Student: The target is a bacterial dinitrogenase iron-molybdenum cofactor biosynthesis domain-containing protein: MRIAFTSTGKSWDSIIDSRFGRTEYIVIFDEETKTLELVDNSAVKNEAHGAGTATAQKMYEVKPDVLITGNGPGETAATALKNLNMKIYVDAHNLTLEQAYESYRNGALKEI

The starting binder is a nanobody: QVQLVESGGGLVQAGGSLRLSCAVSGRTVSKLNTGWFRQAPGKEREFVAGIESFGGGIYVADSAKGRFTISRDNAKNSVYLQMDSLKPEDTALYYCAATREFFSPSGITPSDLDYWGQGTQVTVSS

Structure prediction before any mutation:
Amino acid sequence: MRIAFTSTGKSWDSIIDSRFGRTEYIVIFDEETKTLELVDNSAVKNEAHGAGTATAQKMYEVKPDVLITGNGPGETAATALKNLNMKIYVDAHNLTLEQAYESYRNGALKEI
Amino acid sequence: QVQLVESGGGLVQAGGSLRLSCAVSGRTVSKLNTGWFRQAPGKEREFVAGIESFGGGIYVADSAKGRFTISRDNAKNSVYLQMDSLKPEDTALYYCAATREFFSPSGITPSDLDYWGQGTQVTVSS
Repeated sequence: MRIAFTSTGKSWDSIIDSRFGRTEYIVIFDEETKTLELVDNSAVKNEAHGAGTATAQKMYEVKPDVLITGNGPGETAATALKNLNMKIYVDAHNLTLEQAYESYRNGALKEI
Repeated sequence: QVQLVESGGGLVQAGGSLRLSCAVSGRTVSKLNTGWFRQAPGKEREFVAGIESFGGGIYVADSAKGRFTISRDNAKNSVYLQMDSLKPEDTALYYCAATREFFSPSGITPSDLDYWGQGTQVTVSS
């Protein structure tokens, strides 16, 4: 499974970014290889319009199986994502990436 | 406060084997992305192999694939580089290095690492 996180930083100690559309980074953990991909999303965070759609487009490029985030995508971004066959888990804000992953593995995160 | 101390370097004949050790202090090795770099005389420091903190994902440079194996022992708080089928071209000062940040998917360079050991010399005679 390829697990994507919205992240404020570039380490397992980084905090989940509560924002989907304006997240600083997208981190993708491959559970089979145990390797990571880092997507710098910082150019989108300062846009006046369309940040959620732009971030959703990056999800189509990466095609993760799971997204773990804080508040989750807004309605426009959620509609844009619906064809991805991607599970979305929310309310991971205030957790580190490591804590969010463990909560996901333990079935403790809310799926939307 | 993270400190890295390499050991296990030495002189070895071509075709031989050598195991380098990196003792880590100041932080649990499982919380660090750790790698080996080397620098031959007159050359730039180059990546050899690395192991990710979480899950133990492994990266190996093309020049080392099939010959060198990186591993981690959490109980001893150490990282190892097993070097087999050594060639004279492998002669270099070998550094252990670490960072808390993820390795770059575009390539792993010395600027990606925050903590460095002093190096251990590996000399491969023909």

Where do they meet?

Tutor: The site spans the target's K10–D13 loop, strand residues V27, F29 and K34–L38, and helical E98 and Y101. Numbering is sequential along each chain, with no antibody scheme. The binder's CDR1 supplies salt bridges, CDR2 lies against the strands and helix, and CDR3 meets the loop and strands. All structures and outcomes here are computed predictions of the interface, not measurements.

Student: Estimate whether the binder mutations K31E, G56L and F102V together improve, impair or maintain binding.

Tutor: They likely impair it severely, and no reliable pose emerges. K31E puts an acid where lysine paired with target E98, G56L enlarges a noncontacting position, and F102V shrinks a ring nestled among the target's loop, V27, L36 and L97. Any of them could be responsible.

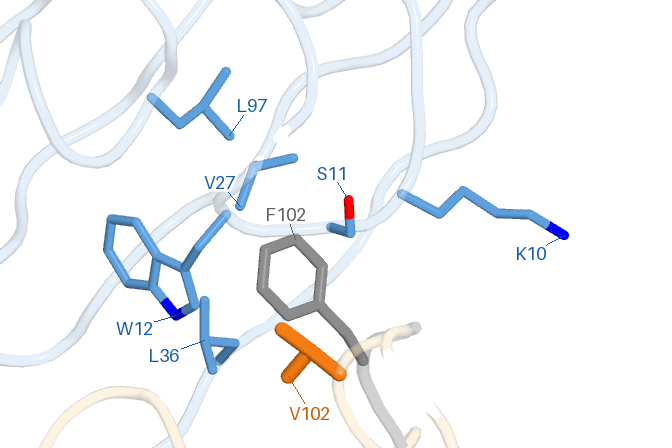
F102V is overlaid on the starting pose near target K10, W12 and L36, with the old side chain gray, the new orange and target residues blue. The close-ups each come from a single predicted structure, whose polar contacts are dashed; the discussion ignores those that don't recur across predictions.

Student: Does the F103L candidate show enhanced affinity over the starting design?

Tutor: Yes, predicted affinity is greatly enhanced, making this the best design so far. The contacts don't explain it: this CDR3 phenylalanine had no stable partner, and leucine only grazes target L36. Perhaps the smaller side chain lets CDR3 settle better.

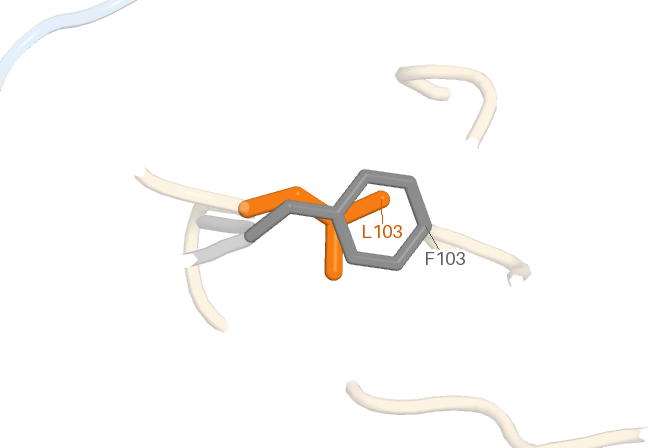
F103L is shown, with no target residue near enough to draw.

Student: Judge F102L on that design: does binding drop?

Tutor: Yes, it drops sharply in the prediction, leaving no trustworthy pose. Phenylalanine touched target K10, S11, W12, V27, L36 and L97 and made a backbone hydrogen bond to K10. Leucine is also hydrophobic, so shape probably matters here.

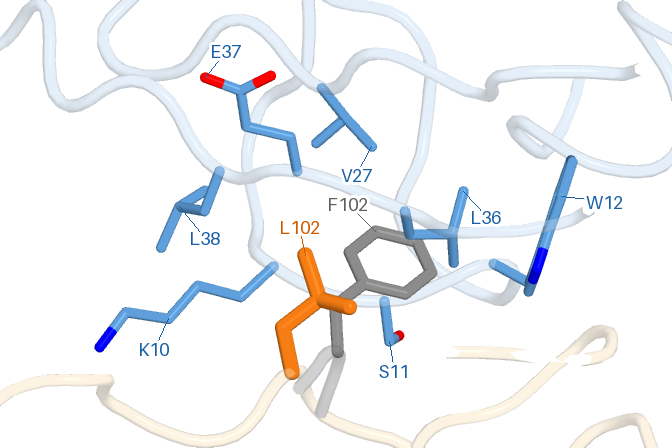
F102L is shown with target K10, S11, W12, V27 and L36–L38.

Student: If you tried F102I, S104T and P105K, what would you anticipate?

Tutor: A predicted decline. Isoleucine keeps the K10 backbone bond and reaches target L38 but loses W12 and L97. T104, like serine, only skims the strand. K105 adds a backbone bond to target L36 and a salt bridge to E37, while binder R100 loses its bridge to target D13.

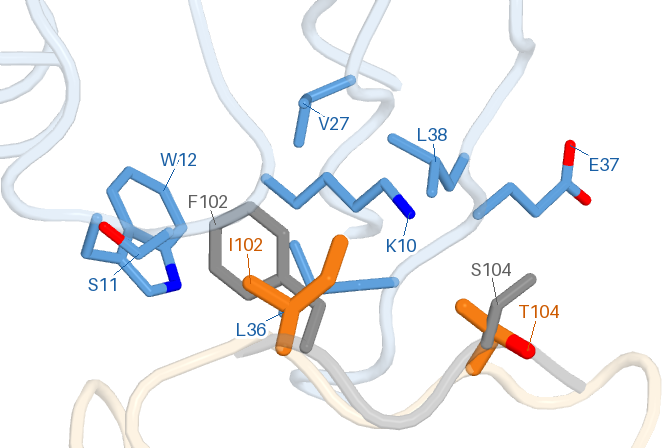
F102I and S104T are shown with target K10, W12 and L36–L38.

Student: I only have budget for improvements. Does G55L with F102I and S104T qualify?

Tutor: It doesn't; predicted binding goes down. G55 only brushed target K34, whereas leucine reaches F29 and Y101. But I102 again gives up target W12 and L97, T104 adds nothing, and the binder's F54 and R100 lose target F29 and D13, respectively.

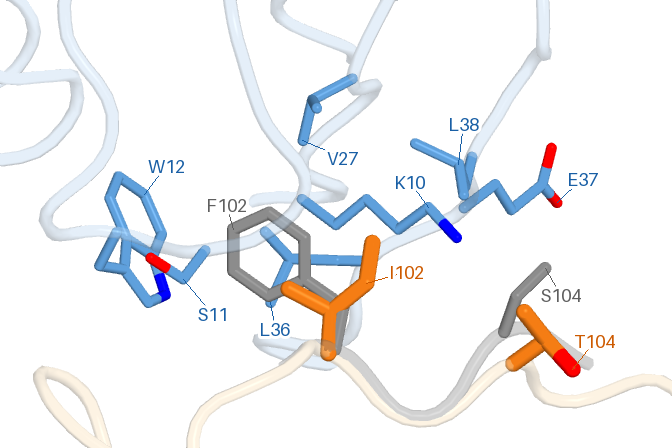
F102I and S104T appear beside target S11, V27 and L36–L38.

Student: Are E101D, S104T and P105K likely to make the binder stickier?

Tutor: Yes, likely stickier, and this becomes the best design so far. D101 still touches target K10, though without glutamate's salt bridge, and T104 stays peripheral. K105 pairs with target D30, rests against T35 and hydrogen bonds with L36 and E37. Unlike proline, lysine has a backbone NH to offer a strand, a plausible benefit, although no candidate isolates it.

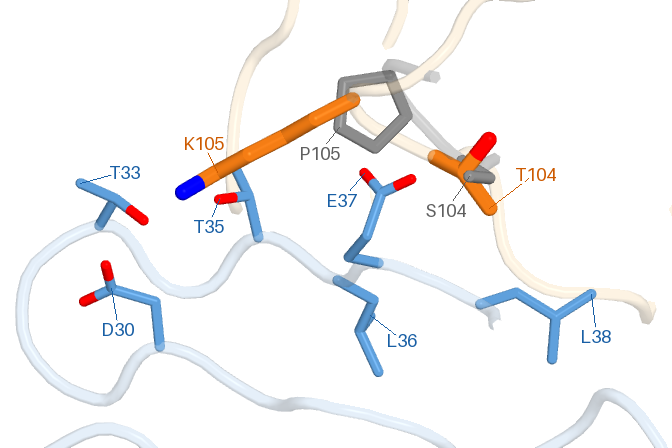
P105K and S104T are shown with target D30, T33 and T35–L38.

Student: Estimate the effect of adding G55L, F102L and T104Q.

Tutor: They likely impair binding greatly. L55 reaches target F29 and Y101, Q104 leans on L38, and L102 keeps all of phenylalanine's partners except L97. The binder's R100 and F54 again lose target D13 and F29. Leucine at 102 is a suspect, given its earlier result alone.

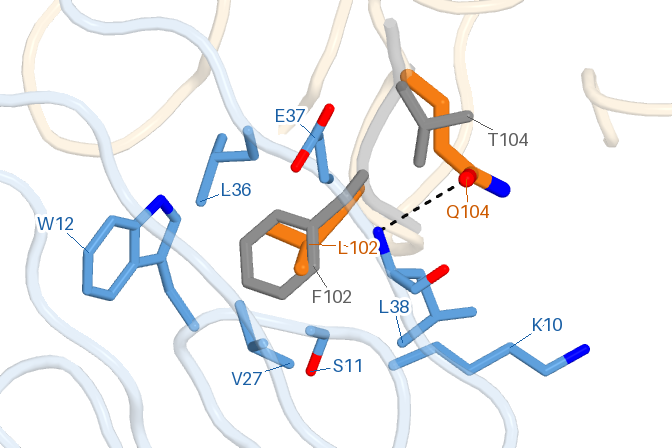
F102L and T104Q are shown with target K10, W12 and L36–L38.

Student: Does F102I alone enhance affinity over the best design so far?

Tutor: No, predicted affinity is diminished. The backbone bond to target K10 survives, but contacts with W12 and L97 are traded for L38. Isoleucine seems to fill this hydrophobic hollow less fully than the ring.

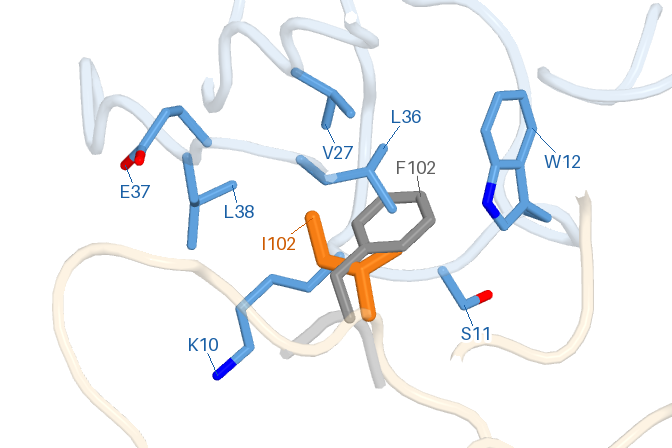
F102I is shown with target K10, S11, W12, V27 and L36–L38.

Student: Judge F54L, L103F and T104Y together: does binding drop?

Tutor: Yes, modelled binding drops steeply. CDR2's F54 spanned target W12, F29, E98 and Y101, while leucine keeps only W12, suggesting that this aromatic patch suits a broad ring. Y104 does contact target L38, but L103F undoes an earlier gain, so F54L cannot take all the blame.

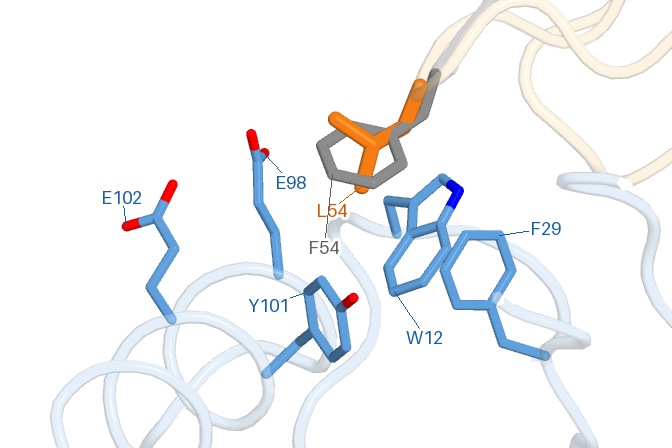
F54L is shown with target W12, F29, E98, Y101 and E102.

Student: What would you anticipate from E52G, R100H and S106G?

Tutor: A large predicted decline. G52 loses target L36, and G106 loses serine's hydrogen bonds to E37. Histidine, shorter than arginine and mostly uncharged, gives up the salt bridge to target D13 and just brushes S11. Their separate costs are unknown.

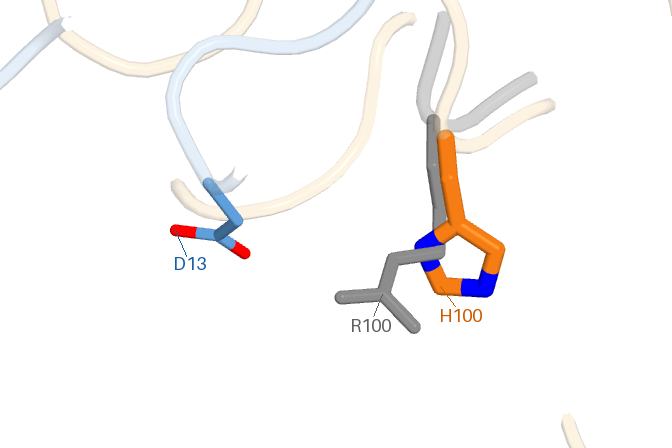
R100H is shown with target D13.

Student: Does Y59F qualify for my improvements-only budget?

Tutor: It doesn't; computed binding falls a long way. The CDR2 ring still lies against target T35, but the hydrogen bond to L36's backbone is gone. Only a hydroxyl is removed, so that bond probably anchors the binder to the strand.

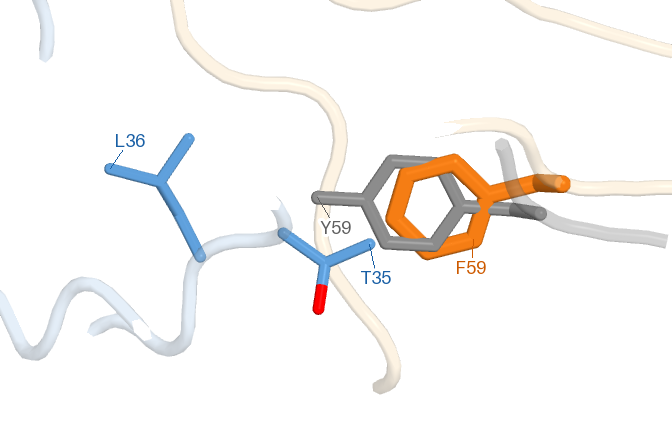
Y59F is shown with target T35 and L36.

Student: Is the combination of E52L, Y59T and F102I likely to be stickier?

Tutor: No, likely far less sticky. L52 loses target L36, T59 loses both T35 and the L36 bond, and I102 leaves W12 and L97 for E37 and L38. The pose shifts, and binder K105 also loses its backbone bond to L36, consistent with a loosened hold on the strand.

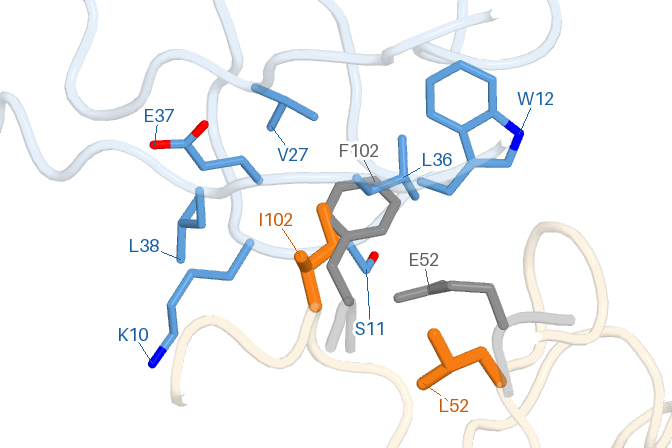
F102I and E52L are shown with target K10, W12 and L36–L38.

Student: Estimate whether V29A, G55L and F102I improve, impair or maintain binding.

Tutor: They likely improve it, giving a new best design so far. CDR1 position 29 has no lasting contact either way. L55 covers target F29 and Y101 as binder F54 leaves F29, and I102 makes its usual trade. Binder K31, R100 and T104 gain contacts with target D13, S11 and E37, respectively. Since F102I alone hurt, V29A, G55L or both presumably compensate. Yet G55L with F102I declined on an earlier design, so context matters.

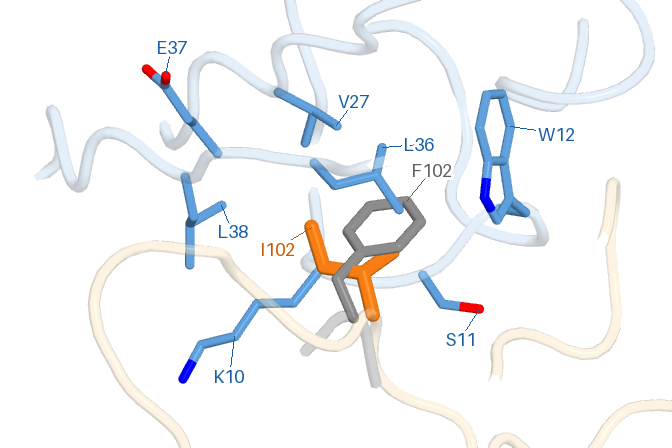
F102I appears among target K10, S11, W12, V27 and L36–L38.

Student: Does a candidate with F54I, Y59H and R100Y show enhanced affinity over that?

Tutor: No, predicted affinity is greatly diminished, and the pose is too uncertain to read. The old residues supplied a ring against target W12, E98 and Y101, the hydrogen bond to L36, and links to S11 and D13. All are put at risk together.

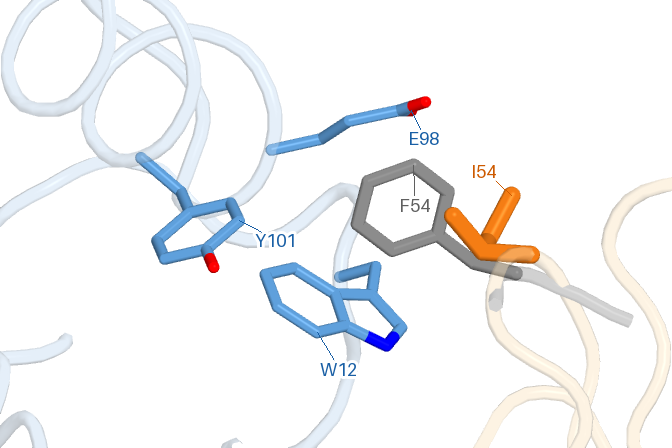
F54I is shown with target W12, E98 and Y101.

Student: Judge L55I, I102L and T104N: does binding drop?

Tutor: Yes, a heavy drop is predicted. I55 keeps target F29 but exchanges Y101 for K34, L102 loses S11 and L38, and N104 only skims the strand where threonine met E37. Even at similar size, altered branching may spoil the fit.

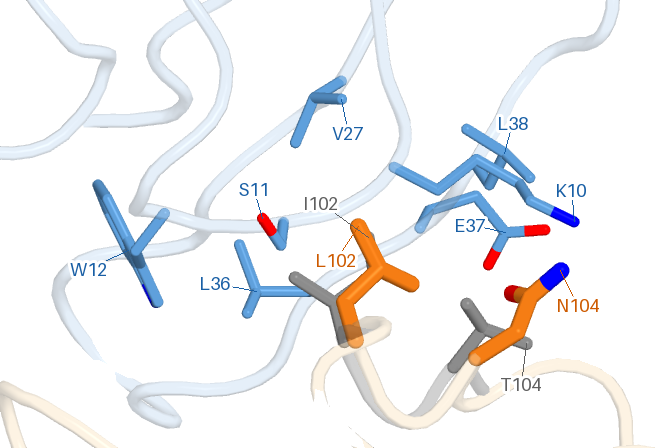
I102L and T104N are shown with target K10, S11 and L36–L38.

Student: If you tried F54V, Y59Q and R100K, what would you expect?

Tutor: A steep decline in modelled binding. V54 keeps target W12 and E98 but loses Y101, and Q59 has no stable partner. K100 stays positive yet loses the S11 bond and D13 bridge, hinting that arginine's reach and shape matter.

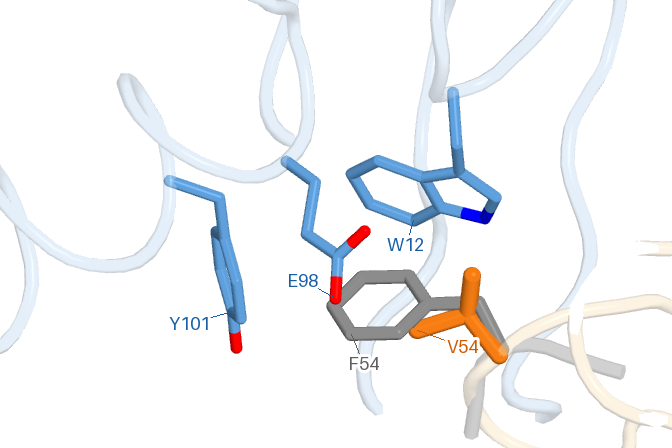
F54V is shown with target W12, E98 and Y101.

Student: Would D101E, I102L and T104Q earn a place in my budget?

Tutor: They wouldn't; expected binding goes far down. E101 touches target K10 as aspartate did, L102 swaps L38 for W12, and Q104 moves from E37 to L38. Binder K105 loses target T35. These modest changes don't readily explain the fall, but evidently reaching W12 is not enough.

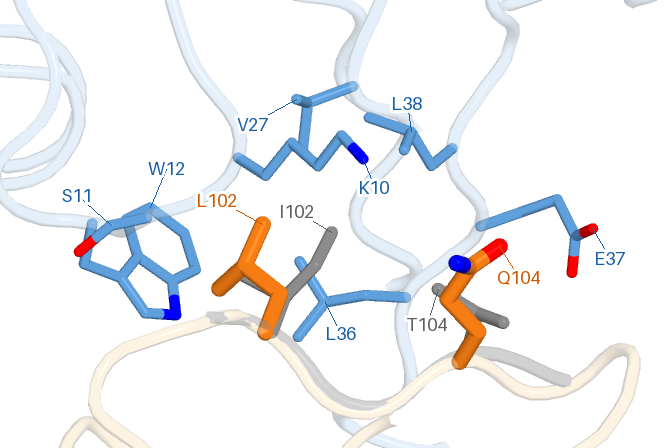
I102L and T104Q are shown with target K10, W12 and L36–L38.

Student: Are L55A, T104Q and K105P likely to make it stickier?

Tutor: No, likely much less sticky. A55 keeps target F29 and meets K34 but loses Y101. Q104 leaves E37 and hydrogen bonds to L38's backbone. Proline forfeits lysine's T35 contact, L36 backbone bond and E37 salt bridge, which may outweigh that gain.

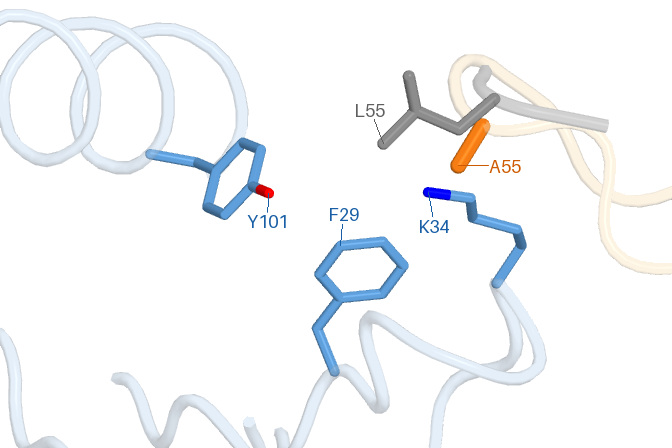
L55A is shown with target F29, K34 and Y101.

Student: Which design is best overall?

Tutor: The one carrying V29A, G55L, E101D, F102I, F103L, S104T and P105K. It has a confidently modelled interface and is predicted to bind far better than the start.

Its sequence is: QVQLVESGGGLVQAGGSLRLSCAVSGRTASKLNTGWFRQAPGKEREFVAGIESFLGGIYVADSAKGRFTISRDNAKNSVYLQMDSLKPEDTALYYCAATRDILTKSGITPSDLDYWGQGTQVTVSS

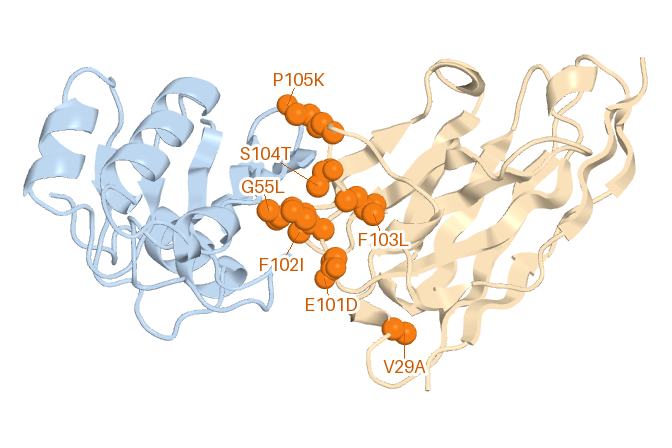
The final complex shows the target in pale blue, the binder in pale orange and side chains differing from the start as orange spheres.

Student: What does this target want from a binder?

Tutor: The predictions favor hydrophobic cover bordered by polar anchors. On the target's T35–E37 strand, they favor tyrosine at binder position 59 and lysine at 105, both hydrogen bonding to L36's backbone. For the patch around target W12, F29 and Y101, they favor an aromatic F54, with L55 beside it in the best design. At the target's loop, they favor R100 against D13 and a bulky hydrophobic residue at 102 whose backbone bonds to K10. Phenylalanine does best there in single comparisons, while isoleucine works with the right accompanying mutations. Just off the interface, leucine beats phenylalanine at 103.

The clearest things to avoid are removing Y59's hydroxyl and putting leucine at 102. Shrinking F54, replacing R100 or E52, and enlarging T104 also look unfavorable, though that evidence comes only from combined mutations.